Student: The target is a cytochrome c domain-containing protein from Burkholderiales.

Target sequence: MKHALLSLSWLPMLLLAACHDAPPPPPGDLDVARAETLRPADAQLAAKYERACLSCHGVRSAAPLTGFAPAWKPRLAQGAEVLLTHAREGFNGMPAKGLCSDCTDDDLRGLIAFMSGPTP

Starting nanobody: DVQLQESGGGSVQAGGSLTLSCTASGLDGIVVFSGWYRQAPGKERELIATIFFGDGTYYKDSVQGRFIITRDNTGDNTKSTVTLQMNRLKPEDTAVYYCNTNQLGKRRLTWGQGTRVTVSS

Co-folded model of the target and the binder:
């Protein structure tokens, strides 16, 4: 008499190491030093940047560093309107408008373009 | 002038817990963030946790779920205390831990002098 043994498939517990994009490298000292010097060319926009954005985006922090493309690439991939909405309304620890109460949407677009642009 | 003082470092066995504190004094504006970095021997200083204005947080993946950053929101407007609760510590967590902070409109970060954490297996 044959006993059919149901083979339990010993599926090794596949840790699904899903292939996913590596996290961006952190900024180095040179990236931070460069960010500390970058300013929008327009003087009024530069004043808004210094007052409201620089203290997070122009120094070491968890915020994406100004002029540091690896931090901005995944954000830019979300699209310009998403970035504007996040900046206007606040997102993931960024307060609404970065506490720039007098920034218009056009100011925010210009600030995002400045901070997310490639290094000169 | 803003001054930072870290405390709470020490030696602990793997699996243990420590609480670090960072007290800022001399504040004269809105604190936009405070953060914790660490530097292991022979390695670069790395960001591990941040608390933002409005209490949003960031954690490095290697500490997510084990470390908790909080801020004391009571008391004197010229002072602030930020804590880092470190649970389920591993030998890899051995480092000097530094806090930093920045206020709205300031161009230079304020850093503490560091507190040493040693985790033995």
């Amino acid at each position: 008499m044959k006993h059919a043994l149901l083979s339990l498939s010993w599926l090794p517990m596949l840790l699904l190491a899903a292939c996913h994009d590596a996290p961006p490298p952190p900024p180095g000292d040179l990236d931070v030093a460069r960010a500390e010097t970058l300013r929008p060319a327009d003087a009024q926009l530069a004043a808004k940047y210094e007052r409201a954005c620089l203290s997070c985006h122009g120094v070491r922090s968890a915020a994406p560093l100004t002029g540091f493309a690896p931090a901005w690439k995944p954000r830019l991939a979300q699209g310009a309107e998403v970035l504007l909405t996040h900046a206007r309304e606040g997102f993931n620890g960024m307060p609404a408008k970065g506490l720039c109460s007098d920034c218009t949407d056009d100011d925010l677009r210009g600030l995002i373009a400045f901070m997310s642009g490639p290094t000169p | 002038d803003v001054q930072l003082q870290e405390s709470g470092g020490g030696s602990v066995q793997a699996g243990g817990s420590l609480t670090l504190s960072c007290t800022a004094s001399g504040l004269d504006g809105i604190v936009v963030f405070s953060g914790w970095y660490r530097q292991a021997p022979g390695k670069e200083r790395e960001l591990i946790a941040t608390i933002f204005f409005g209490d949003g947080t960031y954690y490095k993946d290697s500490v997510q779920g084990r470390f908790i950053i909080t801020r004391d929101n009571t008391g004197d407007n010229t002072k602030s205390t930020v804590t880092l609760q470190m649970n389920r510590l591993k030998p890899e967590d051995t480092a000097v831990y530094y806090c930093n902070t920045n206020q709205l409109g300031k161009r230079r970060l304020t850093w503490g002098q560091g507190t040493r954490v040693t985790v033995s297996s």

Tutor: All structures and binding effects described here are computed predictions, not laboratory measurements.

Student: Numbering each chain sequentially, what does F52T/G56L in the binder's CDR2 do?

Tutor: Predicted affinity falls sharply. F52 rests against target A62 and G93, while G56 only grazes G93. With both replaced, the binder has no reliable placement. Losing the ring, crowding the loop with leucine, or both could be responsible.

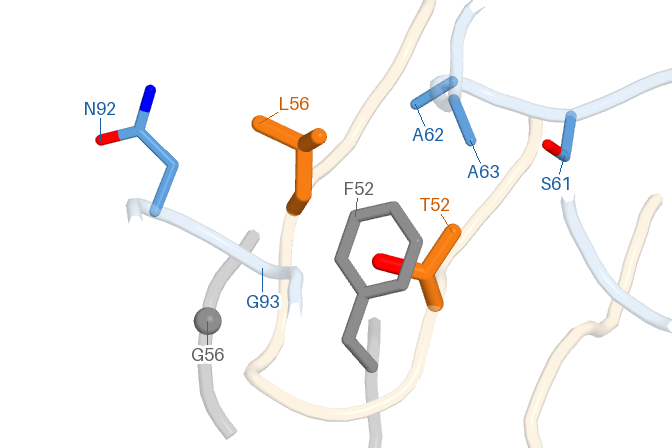
F52T/G56L near target A62, N92 and G93, with old side chains gray, new ones orange and target residues blue. In every panel, a dashed line is a polar contact in that particular model; a bond that most other predictions lack is treated as absent in the text.

Student: What about F33Q/Q103N?

Tutor: It gives a large predicted loss. F33 in CDR1 lies against target C56, V59 and S61, whereas Q103 in CDR3 hardly reaches target S55. The new binding mode is uncertain, but polar glutamine is probably a poor substitute for that ring.

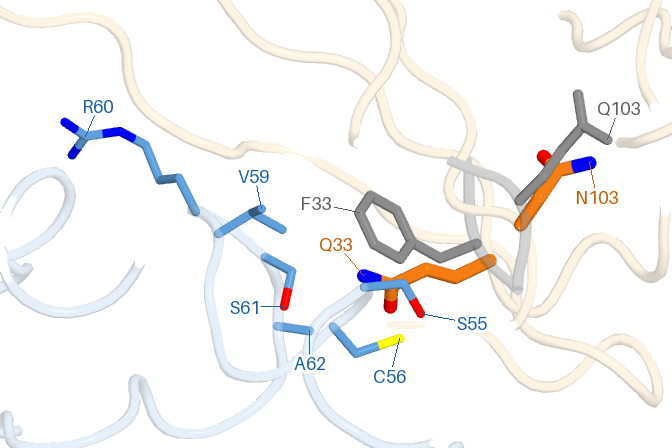
F33Q/Q103N near target S55, C56, V59 and S61.

Student: And V32M/L104Y?

Tutor: Predicted affinity rises, and this becomes the working design. In CDR1, V32 touches target S55 and C56, while the longer methionine reaches C56, P95 and L99. In CDR3, tyrosine keeps leucine's contacts with target A52 and L99, adds R51, and hydrogen-bonds to the L99 backbone. Binder I30 also gains contact with L99. Fuller coverage of this nonpolar patch may explain the gain, though neither replacement can be credited alone.

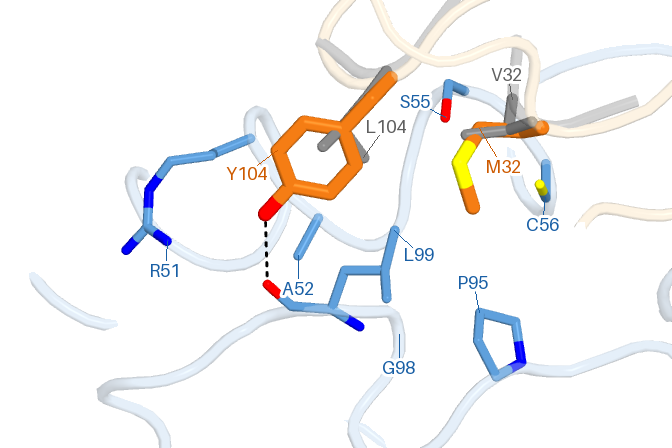
V32M/L104Y among target R51, A52, C56, P95 and L99.

Student: How does F53R/Y104W compare with that?

Tutor: The predicted effect is strongly negative, with no dependable pose. F53 in CDR2 covers target P95 and L99, so arginine would bring charge to a nonpolar surface. Tryptophan is also bulkier than Y104 and may be unable to reproduce its hydrogen bond.

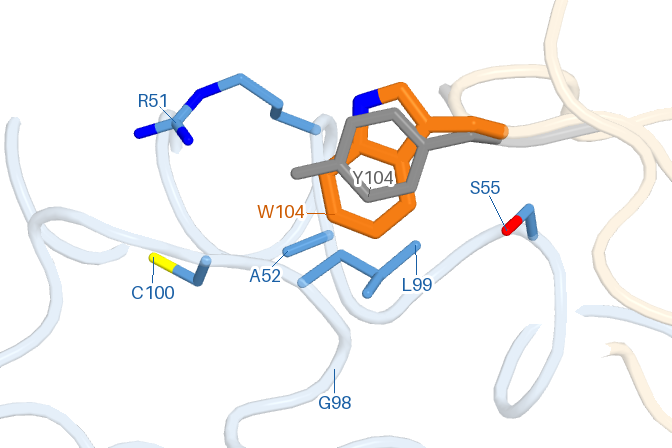
Y104W overlaid on the earlier pose, near target R51, A52 and L99.

Student: What happens with Y104L/L109G?

Tutor: Predicted affinity falls steeply. L104 still meets target A52 and L99, but loses R51 and the hydrogen bond. In CDR3, L109 covers target V59 and R60, while glycine makes no lasting contact. Neighbouring contacts rearrange too, with binder R107 leaving target L54, so glycine may loosen the loop.

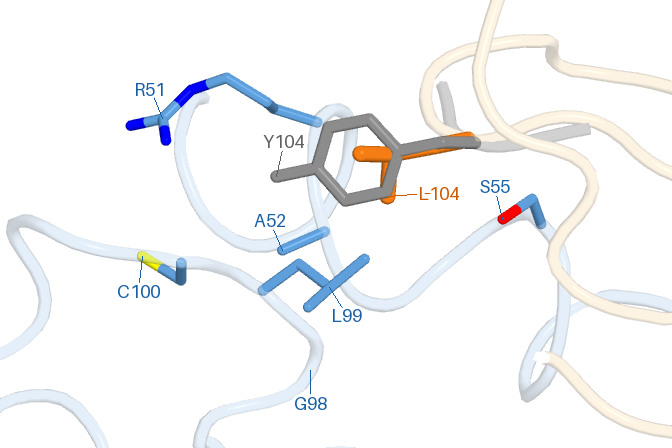
Y104L beside target R51, A52 and L99.

Student: What does F33Y/Y58V do?

Tutor: It brings a large predicted loss, and the complex becomes uncertain. The added hydroxyl may not fit where F33 meets target C56, V59 and S61. Valine also removes a CDR2 ring that rests on target A62, and this design cannot separate the two effects.

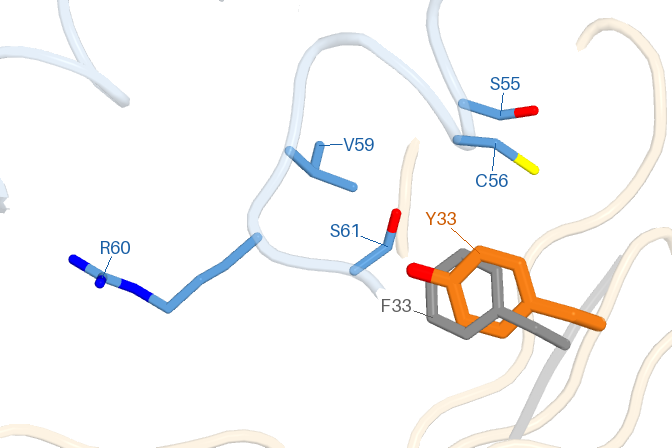
F33Y beside target C56, V59 and S61.

Student: How about F52S/N100S?

Tutor: The predicted effect is strongly negative. Serine is probably too small to replace F52 against target A62 and G93. N100 in CDR3 only brushes target R60, making the lost ring the likelier cause, although there is no trustworthy new pose to inspect.

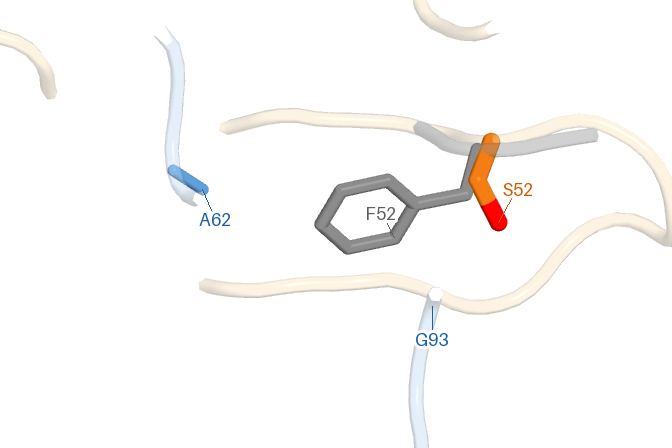
F52S overlaid on the earlier pose, near target A62 and G93.

Student: And F53H/Y104R?

Tutor: Predicted affinity falls far below the working design's, and the binder has no clear position. Both original rings touch target L99. Polar histidine and charged arginine plausibly suit that greasy side chain less well.

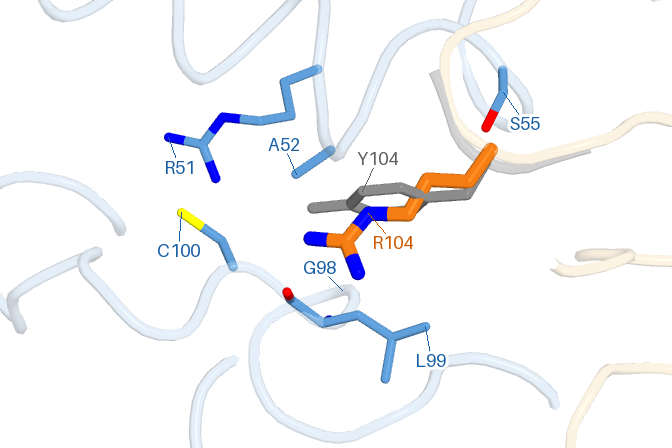
Y104R overlaid on the earlier pose, near target R51, A52 and L99.

Student: What does S34T do alone?

Tutor: It yields a predicted gain and joins the working design. Neither serine nor threonine at this CDR1 position keeps a contact with the target, so the contacts do not explain the result. Threonine's branched side chain might help set the backbone beside binder F33.

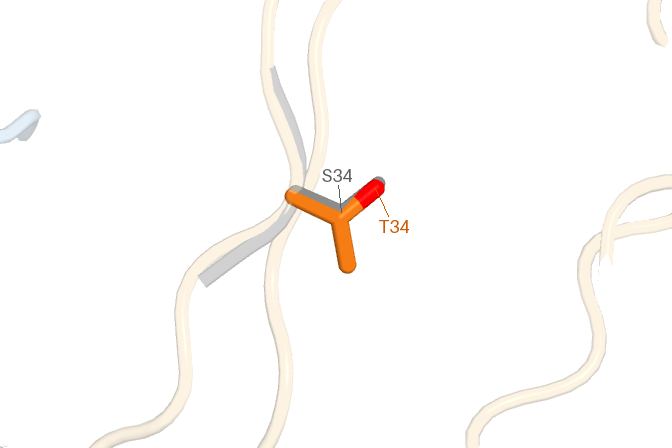
S34T, with no target residue close enough to draw.

Student: With T34 in place, what about F52S/Y104M?

Tutor: The result is a large predicted loss, without a credible pose. Two rings disappear, one from target A62 and G93 and one from target R51, A52 and L99. Methionine is hydrophobic, but its side chain cannot donate tyrosine's hydrogen bond.

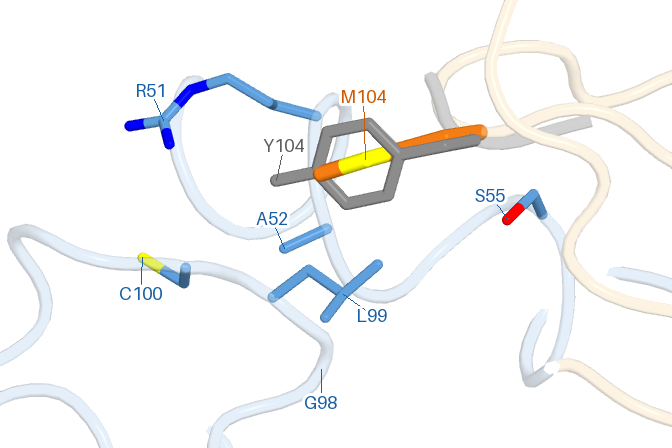
Y104M near target R51, A52 and L99.

Student: How does M32F/R107D fare?

Tutor: Predicted affinity falls sharply, leaving the new contacts uncertain. A rigid ring may not fit where flexible M32 meets target C56, P95 and L99. R107 in CDR3 touches target L54 and forms a salt bridge with E50, despite lying near positive R39. Aspartate could suit R39 but repel E50.

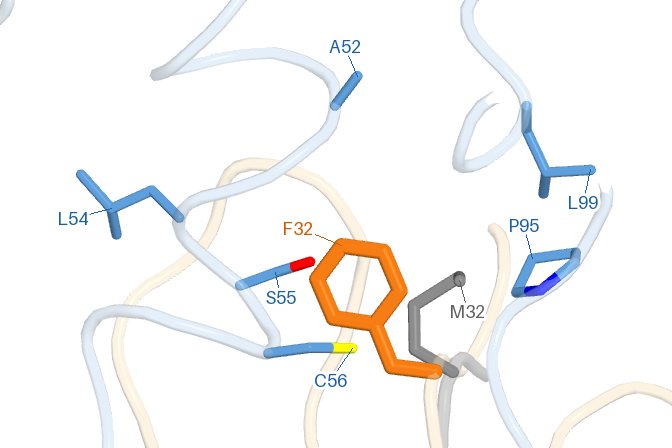
M32F overlaid on the earlier pose, near target C56, P95 and L99.

Student: What about Y104K by itself?

Tutor: Its predicted effect is strongly negative, and this one replacement is enough to unsettle the pose. Lysine gives up the ring lying against target R51, A52 and L99, and would put a positive charge near R51. Either could contribute.

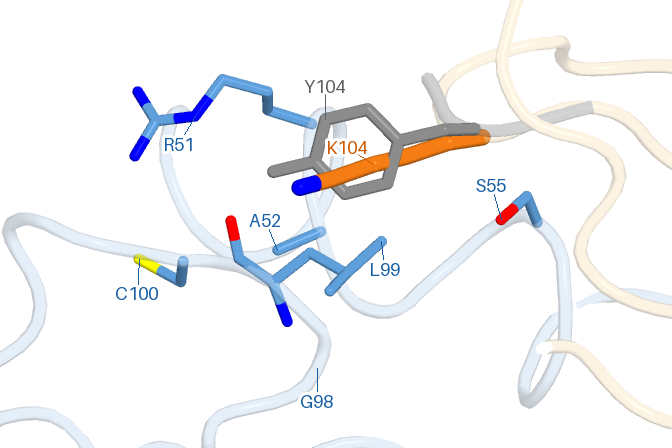
Y104K overlaid on the earlier pose, near target R51, A52 and L99.

Student: And N100Q/G105D, both in CDR3?

Tutor: That is a large predicted loss, with no reliable complex. N100 only skims target R60, but G105 makes a backbone-to-backbone hydrogen bond with target R51. Aspartate may disfavor the loop shape that glycine allows, or be repelled by nearby target E50.

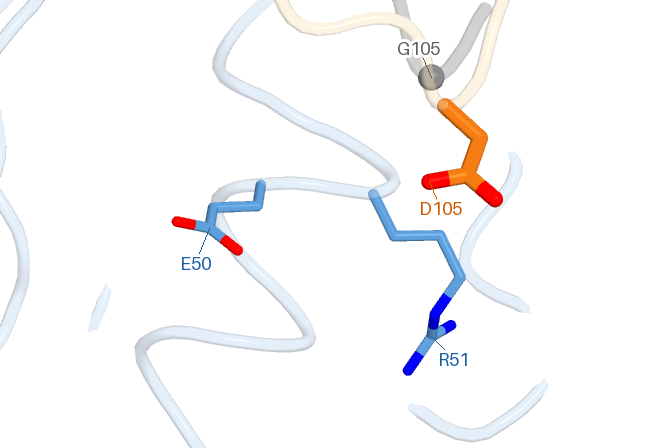
G105D beside target E50 and R51.

Student: What comes of Y58E/L109A?

Tutor: The predicted effect is positive, so both replacements enter the working design. Y58 rests on target A62, whereas glutamate just brushes A62 and N92. Alanine keeps L109's contact with target V59 but gives up R60. These reduced contacts do not explain the gain, though they suggest that neither large side chain is essential.

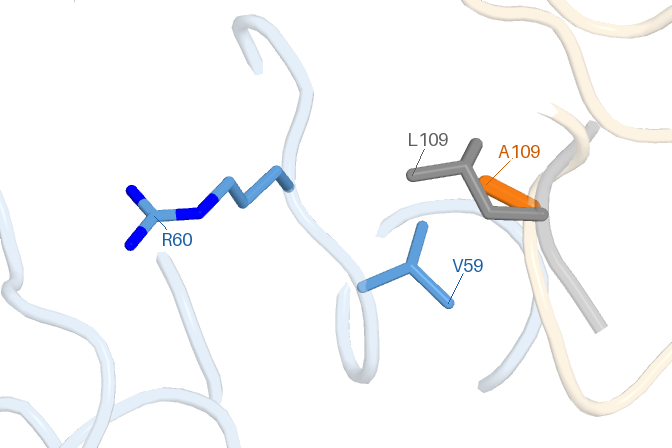
L109A beside target V59 and R60.

Student: How does F33M compare?

Tutor: Predicted affinity falls. Methionine retains target C56 and S61 but trades V59 for A62. Elsewhere some contacts form and others break, including binder F53 against target P95. A flat ring may organize this region better than a flexible chain does.

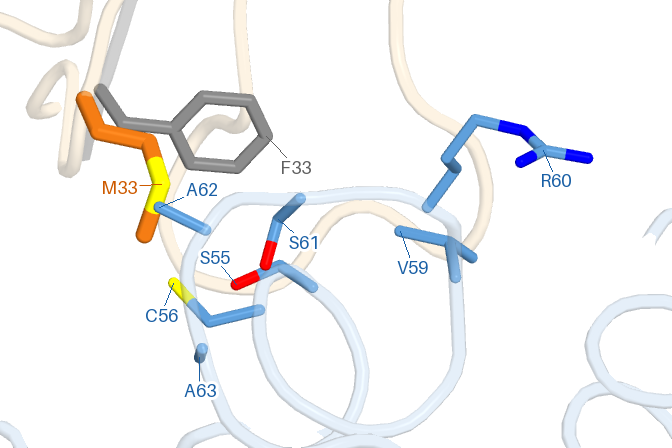
F33M among target C56, V59, S61 and A62.

Student: What does T50G/R107L do?

Tutor: It causes a large predicted loss. T50 in CDR2 touches target A62, and glycine loses that contact. L107 still meets target L54 and removes the charge near R39, but the binder shifts. Its M32 and F33 both leave target C56, and F33 also leaves V59. Either replacement could drive the movement.

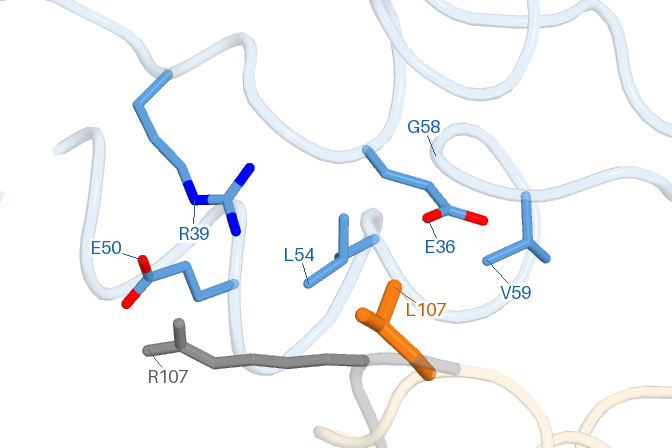
R107L near target R39, E50 and L54.

Student: And F52Q/N100Q?

Tutor: Predicted affinity falls a long way. Q52 keeps target G93 but loses A62, and binder A109 slips off target V59. Q100 preserves the hydrogen bond that N100 now makes to the target R60 backbone, so suspicion rests mainly on the missing ring.

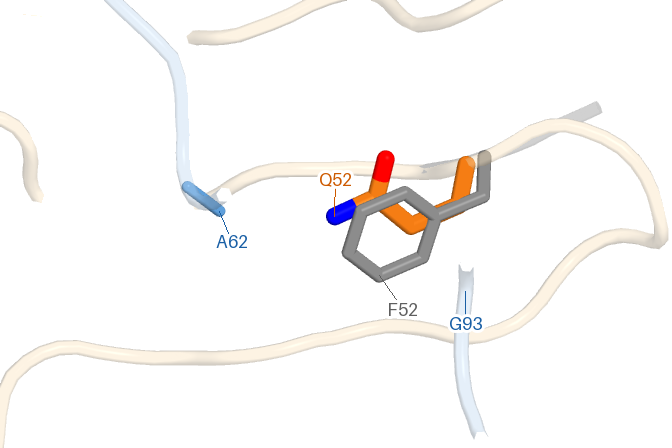
F52Q beside target A62 and G93.

Student: What about Y104L/K106R?

Tutor: Predicted affinity is essentially unchanged, and the working design stays. Leucine keeps target A52 and L99 but loses R51 and the hydrogen bond to L99, while binder G105 loses its bond to R51. Either residue at CDR3 position 106 only grazes target L54 and S55. Unless arginine compensates, hydrophobic contact at 104 seems sufficient here, which points toward glycine as the problem in Y104L/L109G.

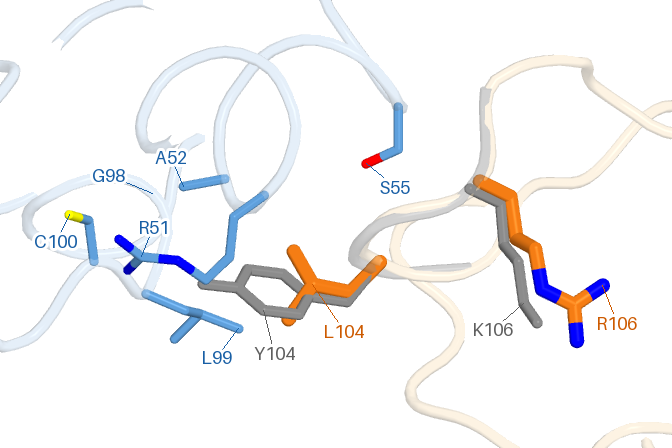
Y104L/K106R with target R51, A52, S55 and L99.

Student: Which design is best overall?

Tutor: The one carrying V32M/S34T/Y58E/L104Y/L109A, which has a confidently modelled interface and a large predicted gain over the start.

Its sequence: DVQLQESGGGSVQAGGSLTLSCTASGLDGIVMFTGWYRQAPGKERELIATIFFGDGTEYKDSVQGRFIITRDNTGDNTKSTVTLQMNRLKPEDTAVYYCNTNQYGKRRATWGQGTRVTVSS

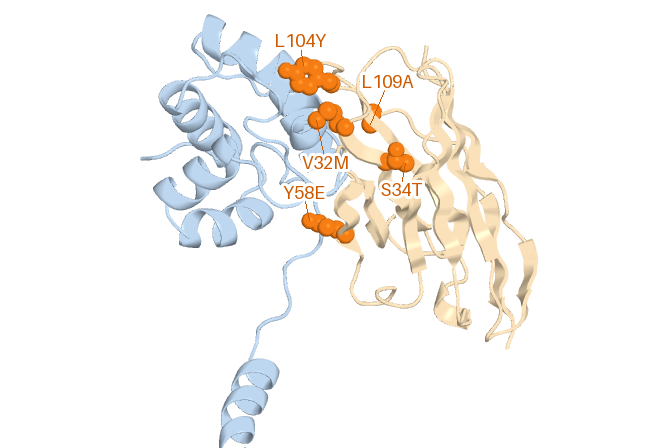
The whole final complex, with the target pale blue, the binder pale orange and side chains that differ from the start as orange spheres.

Student: What does this target want from a binder?

Tutor: The predictions favor hydrophobic cover over target C56, P95 and L99, supplied by binder I30, M32, F53 and Y104. They also favor phenylalanine at binder position 33, against target C56, V59 and S61, and at 52, against target A62 and G93. Around these, binder Y37, N100, N102 and G105 hydrogen-bond to the target backbone, and binder R108 pairs with target E36.

Within the binder, threonine is preferred to serine at 34, E58 and A109 are favored as a pair, and leucine can be tolerated at 104. The predictions argue against replacing F33 or putting a positive charge at 104. On evidence from paired replacements only, they also discourage polar residues at 52 or 53, glycine at 50 or 109, and giving up G105 or R107.